The target was the collagen triple helix repeat protein from Dinghuibacter, possibly a single domain of it.

Target sequence: MVLPACTKTGATGPKGATGNANIQYSAWDSTFSGTYATWSVPALTPGVLDSSIVLVFVRQNGYVYQLPYDNVNGSGFYINDLLNTGIITLSCNSGYNLNQFAFRYMIAPGNTVITGLPMDYQSLTSRFGIAP

Starting binder sequence: SDEDAREVVDILRDIYNAVVASGEPPTDEQRRAAVRKVERAIRIVEDDDRFEDIVFRLRSLKQRLSRPPFQQSAMALDHYRVSIEGIIVALQQ

Predicted starting complex, target first:
Amino acid sequence: MVLPACTKTGATGPKGATGNANIQYSAWDSTFSGTYATWSVPALTPGVLDSSIVLVFVRQNGYVYQLPYDNVNGSGFYINDLLNTGIITLSCNSGYNLNQFAFRYMIAPGNTVITGLPMDYQSLTSRFGIAP
Amino acid sequence: SDEDAREVVDILRDIYNAVVASGEPPTDEQRRAAVRKVERAIRIVEDDDRFEDIVFRLRSLKQRLSRPPFQQSAMALDHYRVSIEGIIVALQQ
């Protein structure tokens, strides 16, 4: 029994799921709060950080955006991410709270062909067979 | 602090011109040069608590510029633009 299973550590969704052998992804995670949060992501090995495509998404009110997000010409709200071994760090500006959002990551091999595709969330989930 | 912010803004504008303004994906050399400039910007402000959020965003930008150059795309260019513009606006407020 070598199946990667959902882990309760770090509020991550299924890790190591092999439903799509080329893409690892999390469930939407809405457990973060404050302006600074640490997300335990064991899949972020040094090898993955060196050579894989890592995408992080935020959802609010049915809208999905890829990080980094910055509404510079409007409210000035931003959310940014920083990747380290085993960890995604999330941060937003003061005056806001991460508890209003859900987050999801995707990890794809570095040789994954994404050239010429619309890079919005719907296009990526459709291409890779990932439930929205 | 005003002087430090202005210096970081000047650095970020240089990076913007090198990796965003042309509309073409930057070369590996351009990205490596940009990384060194972000490192310089971080050193200017990293010891000042008022810039804690700025330092985080600069580190995130450095990471995006440092990642392996698989498929440089409009997505990567947009991420550089968003990060740089956001930091500049924040520093000028």
């Amino acid at each position: 029994m070598v199946l990667p299973a959902c882990t309760k550590t770090g509020a991550t969704g299924p890790k190591g799921a092999t439903g799509n052998a080329n893409i690892q992804y999390s469930a939407w995670d809405s457990t973060f709060s404050g302006t600074y949060a640490t997300w335990s992501v064991p899949a972020l090995t040094p090898g993955v950080l060196d050579s894989s495509i890592v995408l992080v998404f935020v959802r609010q009110n049915g809208y999905v955006y890829q990080l980094p997000y910055d509404n510079v010409n409007g409210s000035g709200f931003y959310i940014n991410d920083l990747l380290n071994t085993g960890i995604i760090t999330l941060s937003c500006n003061s005056g806001y709270n991460l508890n209003q959002f859900a987050f999801r990551y995707m990890i794809a091999p570095g040789n994954t062909v994404i050239t010429g595709l619309p890079m919005d969330y719907q296009s990526l989930t459709s291409r890779f067979g990932i439930a929205p | 602090s005003d002087e430090d912010a202005r210096e970081v803004v000047d650095i970020l504008r240089d990076i913007y011109n090198a990796v965003v303004a042309s509309g073409e994906p930057p070369t590996d050399e351009q990205r490596r040069a940009a990384v060194r400039k972000v490192e310089r910007a971080i050193r200017i402000v990293e010891d000042d608590d008022r810039f804690e959020d700025i330092v985080f965003r600069l580190r995130s930008l450095k990471q995006r510029l440092s990642r392996p150059p698989f498929q440089q795309s409009a997505m990567a260019l947009d991420h550089y633009r968003v990060s740089i513009e956001g930091i500049i606006v924040a520093l000028q407020q």

All structures and outcomes were computed rather than measured, with each effect judged by comparing predicted interfaces.

## Mutant 1: F56Y/M75V

With F56Y/M75V, the binder was predicted to bind far less avidly than the starting design, which remained the reference. F56, on binder helix 3, had nestled among target residues Y36, N80, D81, L82, T89 and S91. Tyrosine kept only the contact with Y36, suggesting that its added hydroxyl fitted this pocket poorly. In the binder's loop, V75 met target M119 just as methionine had. The contacts pointed to position 56, but this mutant could not separate the edits.

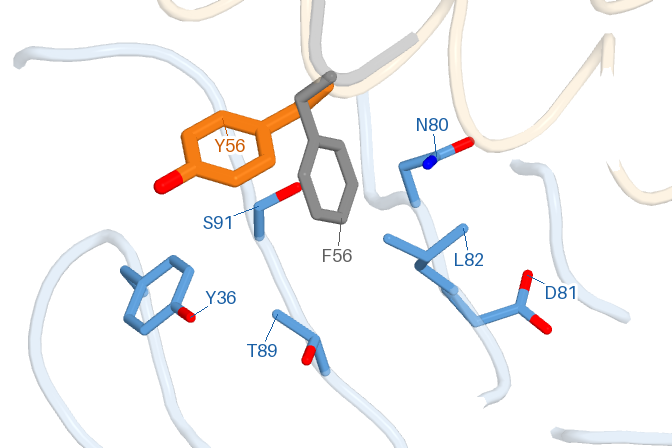
F56Y, with the old side chain in gray, the new one in orange, and target Y36, N80, D81, L82, T89 and S91 in blue. Only one of the repeated predictions is pictured each time, with dashes for its possible hydrogen bonds; the text goes by what most predictions agree on, which may be fewer bonds.

## Mutant 2: Q63Y

The binder with Q63Y was expected to bind much less avidly than the reference, and the edit was dropped. Q63, on binder helix 3, had lain against target L82 and L83 and hydrogen bonded to the L83 backbone. The mutant could not be placed reliably on the target, so its contacts were unknown. A bulky ring may have been unable to replace a slim amide so close to the target's main chain.

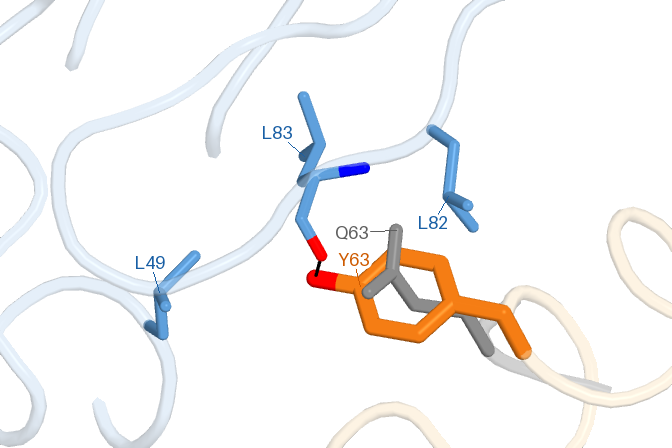
Q63Y beside target L49, L82 and L83.

## Mutant 3: E52R

The predicted effect of E52R was to strengthen binding, and this mutant became the reference. Neither glutamate nor arginine at this position on binder helix 3 made a lasting contact with the target, so the contacts did not explain the gain. One possibility was that replacing a negative charge with a positive one suited a target site containing D50, D70 and D81.

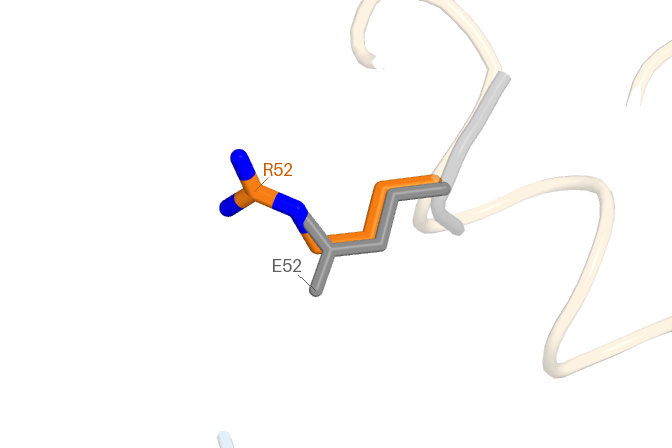
E52R, with no target residue near enough to be drawn.

## Mutant 4: F56A/E85K

Modelled engagement of the target by the F56A/E85K mutant waned sharply, and neither edit was kept. Alanine at binder position 56 only grazed target N80, leaving the phenyl ring's pocket largely empty. On binder helix 4, residue 85 brushed target V72 whichever charge it carried. Loss of the ring was the likelier cause, although the charge reversal was not tested alone.

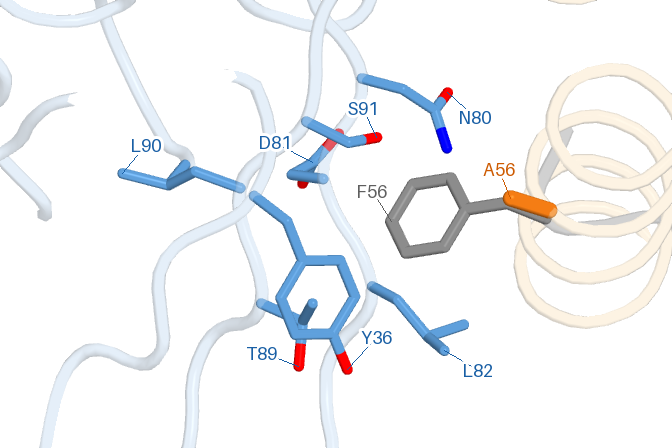
F56A among target residues including Y36, N80, L82 and T89.

## Mutant 5: H79Q

With H79Q, the binder was predicted to bind about as before, so the reference kept histidine. H79, on binder helix 4, had rested against target Q66 and P68. Glutamine stayed on P68 and hydrogen bonded to the backbone of target L67. Among the changes elsewhere, binder R64 gained a hydrogen bond to target N80, while binder R57 lost its salt bridge to target D70. The gains and losses may have roughly cancelled.

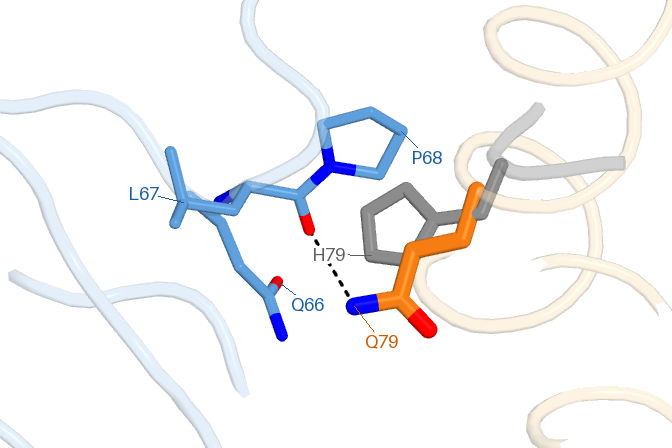
H79Q next to target Q66, L67 and P68.

## Mutant 6: V89F

The binder with V89F was expected to bind more avidly than the reference, and the edit was carried forward with E52R. Valine at this position on binder helix 4 had touched target V72, whereas phenylalanine lay against target G76. Glycine has no side chain to cover its backbone, so it plausibly offered a flat surface that the larger ring could reach.

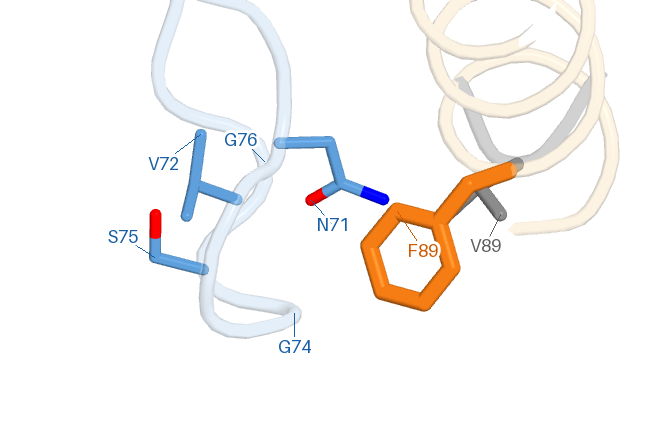
V89F with the target stretch from N71 to G76.

## Mutant 7: Q63V/R64V

The computed effect of Q63V/R64V was to weaken binding greatly, and the reference stood. On binder helix 3, Q63 had contacted target L82 and bonded to the L83 backbone, while R64 had leaned on target P68 and formed a salt bridge with D81. No dependable arrangement of the mutant complex emerged. Valine can supply neither polar interaction and is less favorable in a helix, but the loss could not be assigned to either edit.

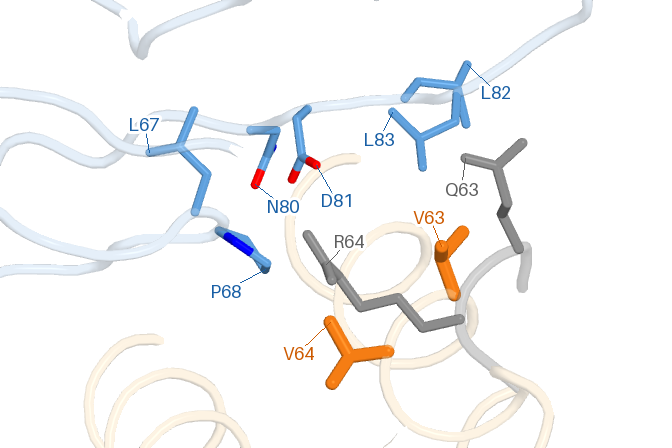
Q63V/R64V with target L67, P68, N80, D81, L82 and L83.

## Mutant 8: D53N

Predicted engagement of the target waned with D53N, which was not kept. D53, on binder helix 3, had sat against target Y78 and hydrogen bonded to both the backbone and side chain of target S94. Asparagine only skimmed those residues. Because the two side chains are similar in size, the result suggested that this spot preferred a carboxylate, which accepts hydrogen bonds through both oxygens.

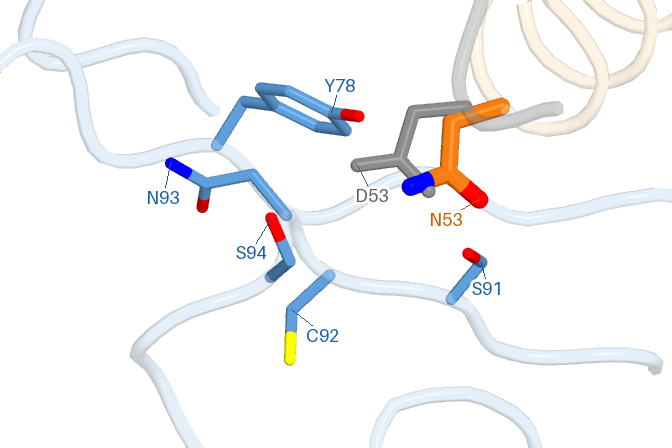
D53N near target Y78, S91, C92, N93 and S94.

## Mutant 9: F56D/Q72S

With F56D/Q72S, the binder was predicted to bind far less avidly, and both edits were discarded. Binder D56 made a backbone hydrogen bond to target N80 in place of the ring's broad packing. In the binder's loop, Q72 had met target I114 and M119, whereas serine scarcely reached M119. The binder also shifted, and its D53 lost hold of target Y78 and S94. A small charged group probably suited the ring's pocket poorly, though either edit could have contributed.

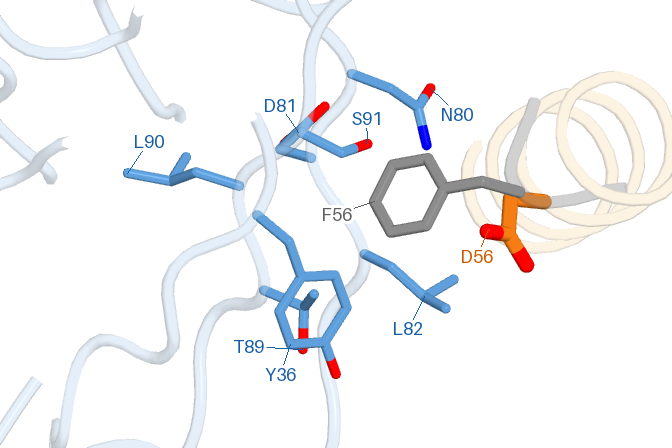
F56D with target residues including Y36, N80, D81 and L82.

## Mutant 10: A74P/V82I

The binder with A74P/V82I was expected to bind more avidly than the reference, and both edits joined E52R/V89F. In the binder's loop, A74 had made no stable contact, while proline settled against target M119. On helix 4, V82 had only brushed target P68 and D70, and the longer isoleucine rested on P68. Binder Q71 also gained contacts with target D50 and S51 and a hydrogen bond to the L49 backbone, while binder M75 left target M119. A stiffer loop, fuller packing or both may have helped.

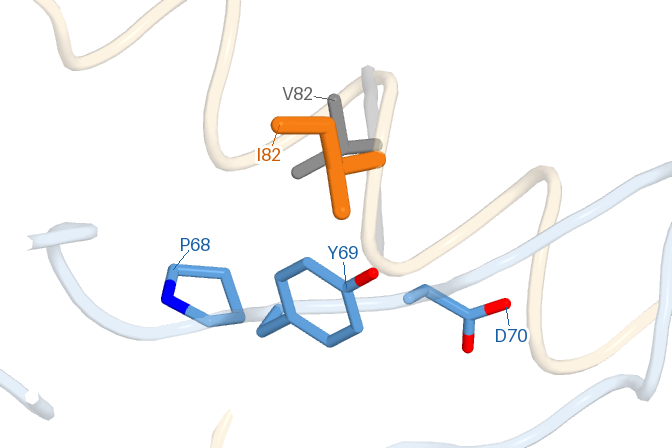
V82I beside target P68, Y69 and D70.

## Mutant 11: F56L

The predicted effect of F56L was to weaken binding, so phenylalanine stayed. Within the target pocket, leucine retained only Y36. Binder D53 lost its contacts with target Y78 and S94, although binder R57 picked up target N80. Hydrophobicity alone seemed insufficient at position 56, where the reach and flatness of the ring probably mattered too.

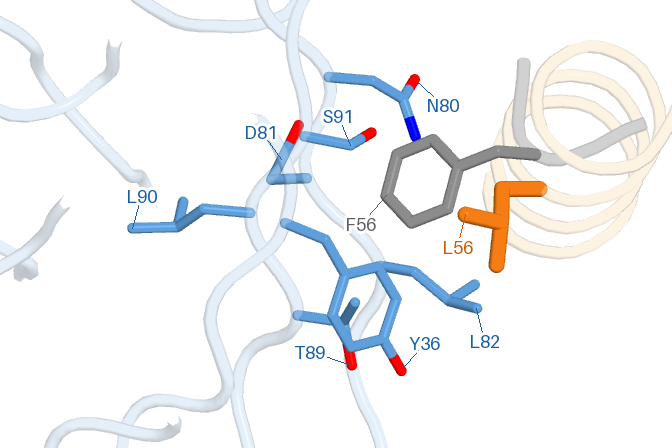
F56L among target residues including Y36, L82, T89 and S91.

## Mutant 12: R52E/M75F

Computed engagement of the target by the R52E/M75F mutant declined, and the reference was unchanged. Binder R52 had lightly touched target S94, and glutamate held no lasting contact. In the binder's loop, M75 had only grazed target Q66, whereas phenylalanine contacted L55, Q66, I114 and M119. Binder H79 gained a hydrogen bond to target Q66, and binder R59 lost target L82. Undoing the favorable E52R may have outweighed the new packing, but the effect of F75 alone remained unknown.

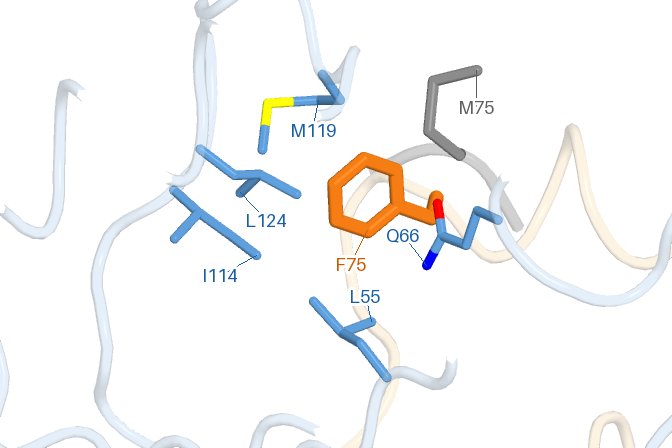
M75F with target L55, Q66, I114, M119 and L124.

## Mutant 13: Q71S

With Q71S, the binder was predicted to bind much as before, and the edit was not adopted. Q71, in the binder's loop, had hydrogen bonded to the backbone of target L49 and S52 and lain along D50, S51 and S52. Serine kept none of this. Binder R67 moved against target L49, however, and binder P69 against target S51 and S52, so the loop may have compensated by rearranging.

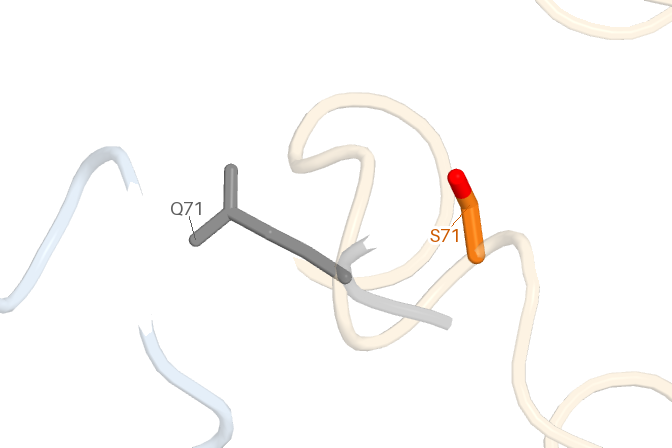
Q71S, with the old binder laid onto the new pose and no target residue close enough to be drawn.

## Mutant 14: H79M

The binder with H79M was expected to bind less avidly than the reference and was set aside. Methionine on binder helix 4 met target Q66 and P68 just as histidine had, so local contacts did not explain the decline. Farther away, binder Q71 lost its contacts with target L49, D50 and S51, and binder M75 regained target M119. Since glutamine had been tolerated, position 79 may have preferred a polar side chain.

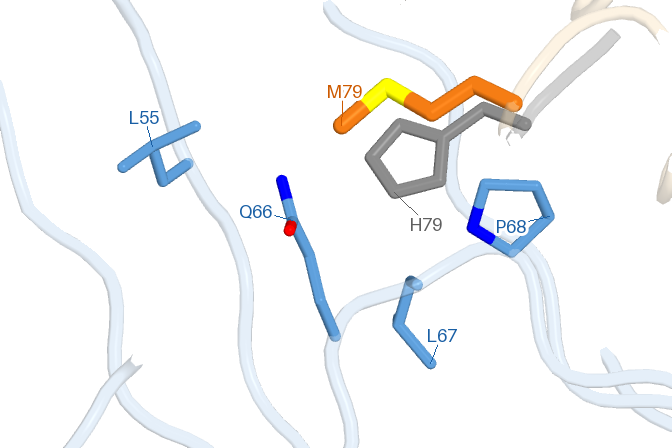
H79M near target L55, Q66, L67 and P68.

## Mutant 15: F56H/F89Y

The modelled effect of F56H/F89Y was to weaken binding severely, and neither edit was retained. Binder H56 still contacted target Y36, L82, T89 and S91 and added a hydrogen bond to S91, but it lost N80 and D81. Binder Y89 only skimmed target V72, G74 and G76, where phenylalanine had rested on G76. Binder D53 also lost a hydrogen bond to target S94. Both rings became more polar and may have packed less well, though their effects could not be separated.

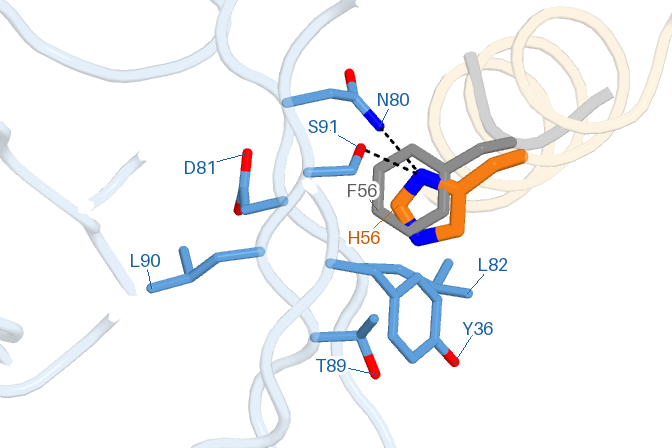
F56H with target residues including Y36, N80, D81 and S91.

## Mutant 16: F56R

Predicted engagement of the target fell steeply with F56R, and the reference stood. Arginine kept only target Y36 from the ring's contacts. On the same binder helix, D53 lost target Y78 and its bond to the S94 backbone, and S60 lost its hydrogen bond to target N80. A long, charged side chain apparently failed to fill the pocket and unsettled its neighbors.

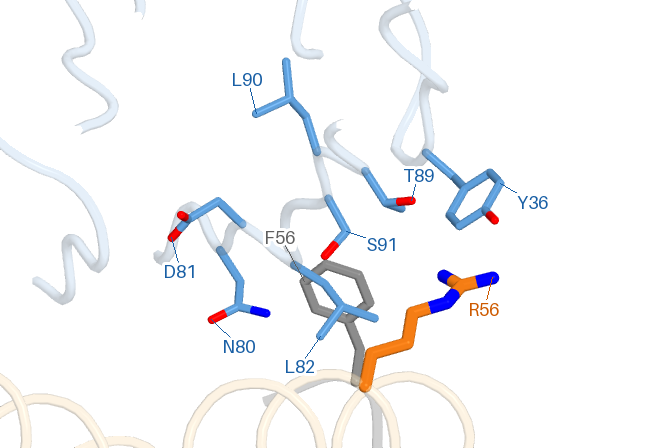
F56R beside target residues including Y36, N80, D81 and T89.

## Mutant 17: F56Y

With F56Y alone, the binder was predicted to bind far less avidly, and the edit was rejected. As in mutant 1, tyrosine contacted only target Y36. Binder D53 traded its packing against target Y78 for a hydrogen bond to it and lost its bonds to target S94. The added hydroxyl was thus enough for a large predicted loss without M75V, probably because the pocket could not accommodate a polar group at the ring's tip.

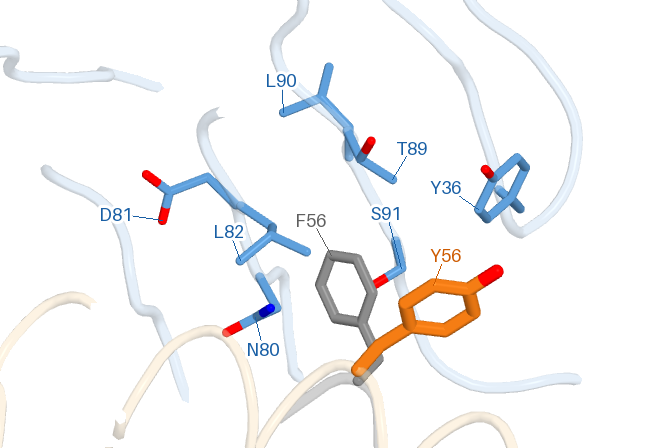
F56Y among target Y36, N80, D81, L82, T89, L90 and S91.

## The final design and what the target favored

The best design was mutant 10, which carried E52R/A74P/V82I/V89F. It was predicted to bind far more avidly than the starting design, and its interface was modelled with confidence.

Final binder sequence: SDEDAREVVDILRDIYNAVVASGEPPTDEQRRAAVRKVERAIRIVEDDDRFRDIVFRLRSLKQRLSRPPFQQSPMALDHYRISIEGIIFALQQ

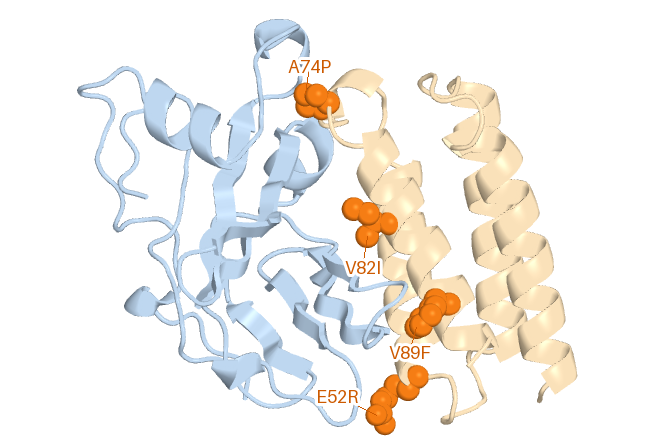
The whole final complex, with the target in pale blue, the binder in pale orange, and side chains that differ from the start as orange spheres.

The predictions favored an interface anchored by binder helix 3, with phenylalanine at 56 in the pocket formed by target Y36, N80, D81, L82, T89 and S91. Around it they favored polar side chains: aspartate at 53 for target S94, and glutamine at 63 for the target L83 backbone. Binder R57 and R64 formed salt bridges with target D70 and D81, and binder S60 bonded to target N80 and D81, although none of these was edited alone. Arginine was preferred to glutamate at binder position 52 despite making little contact.

On binder helix 4, the predictions favored phenylalanine at 89 against target G76, and histidine or glutamine at 79 beside target P68. Isoleucine at 82 and proline at loop position 74 were favored as a pair, meeting target P68 and M119 respectively. Binder position 71 tolerated serine despite the contacts lost.

The main thing to avoid was replacing binder F56: leucine weakened predicted binding, and every mutant with tyrosine, histidine, alanine, aspartate or arginine there fared far worse than its reference. The predictions also disfavored asparagine at 53, tyrosine at 63, paired valines at 63 and 64, and methionine at 79.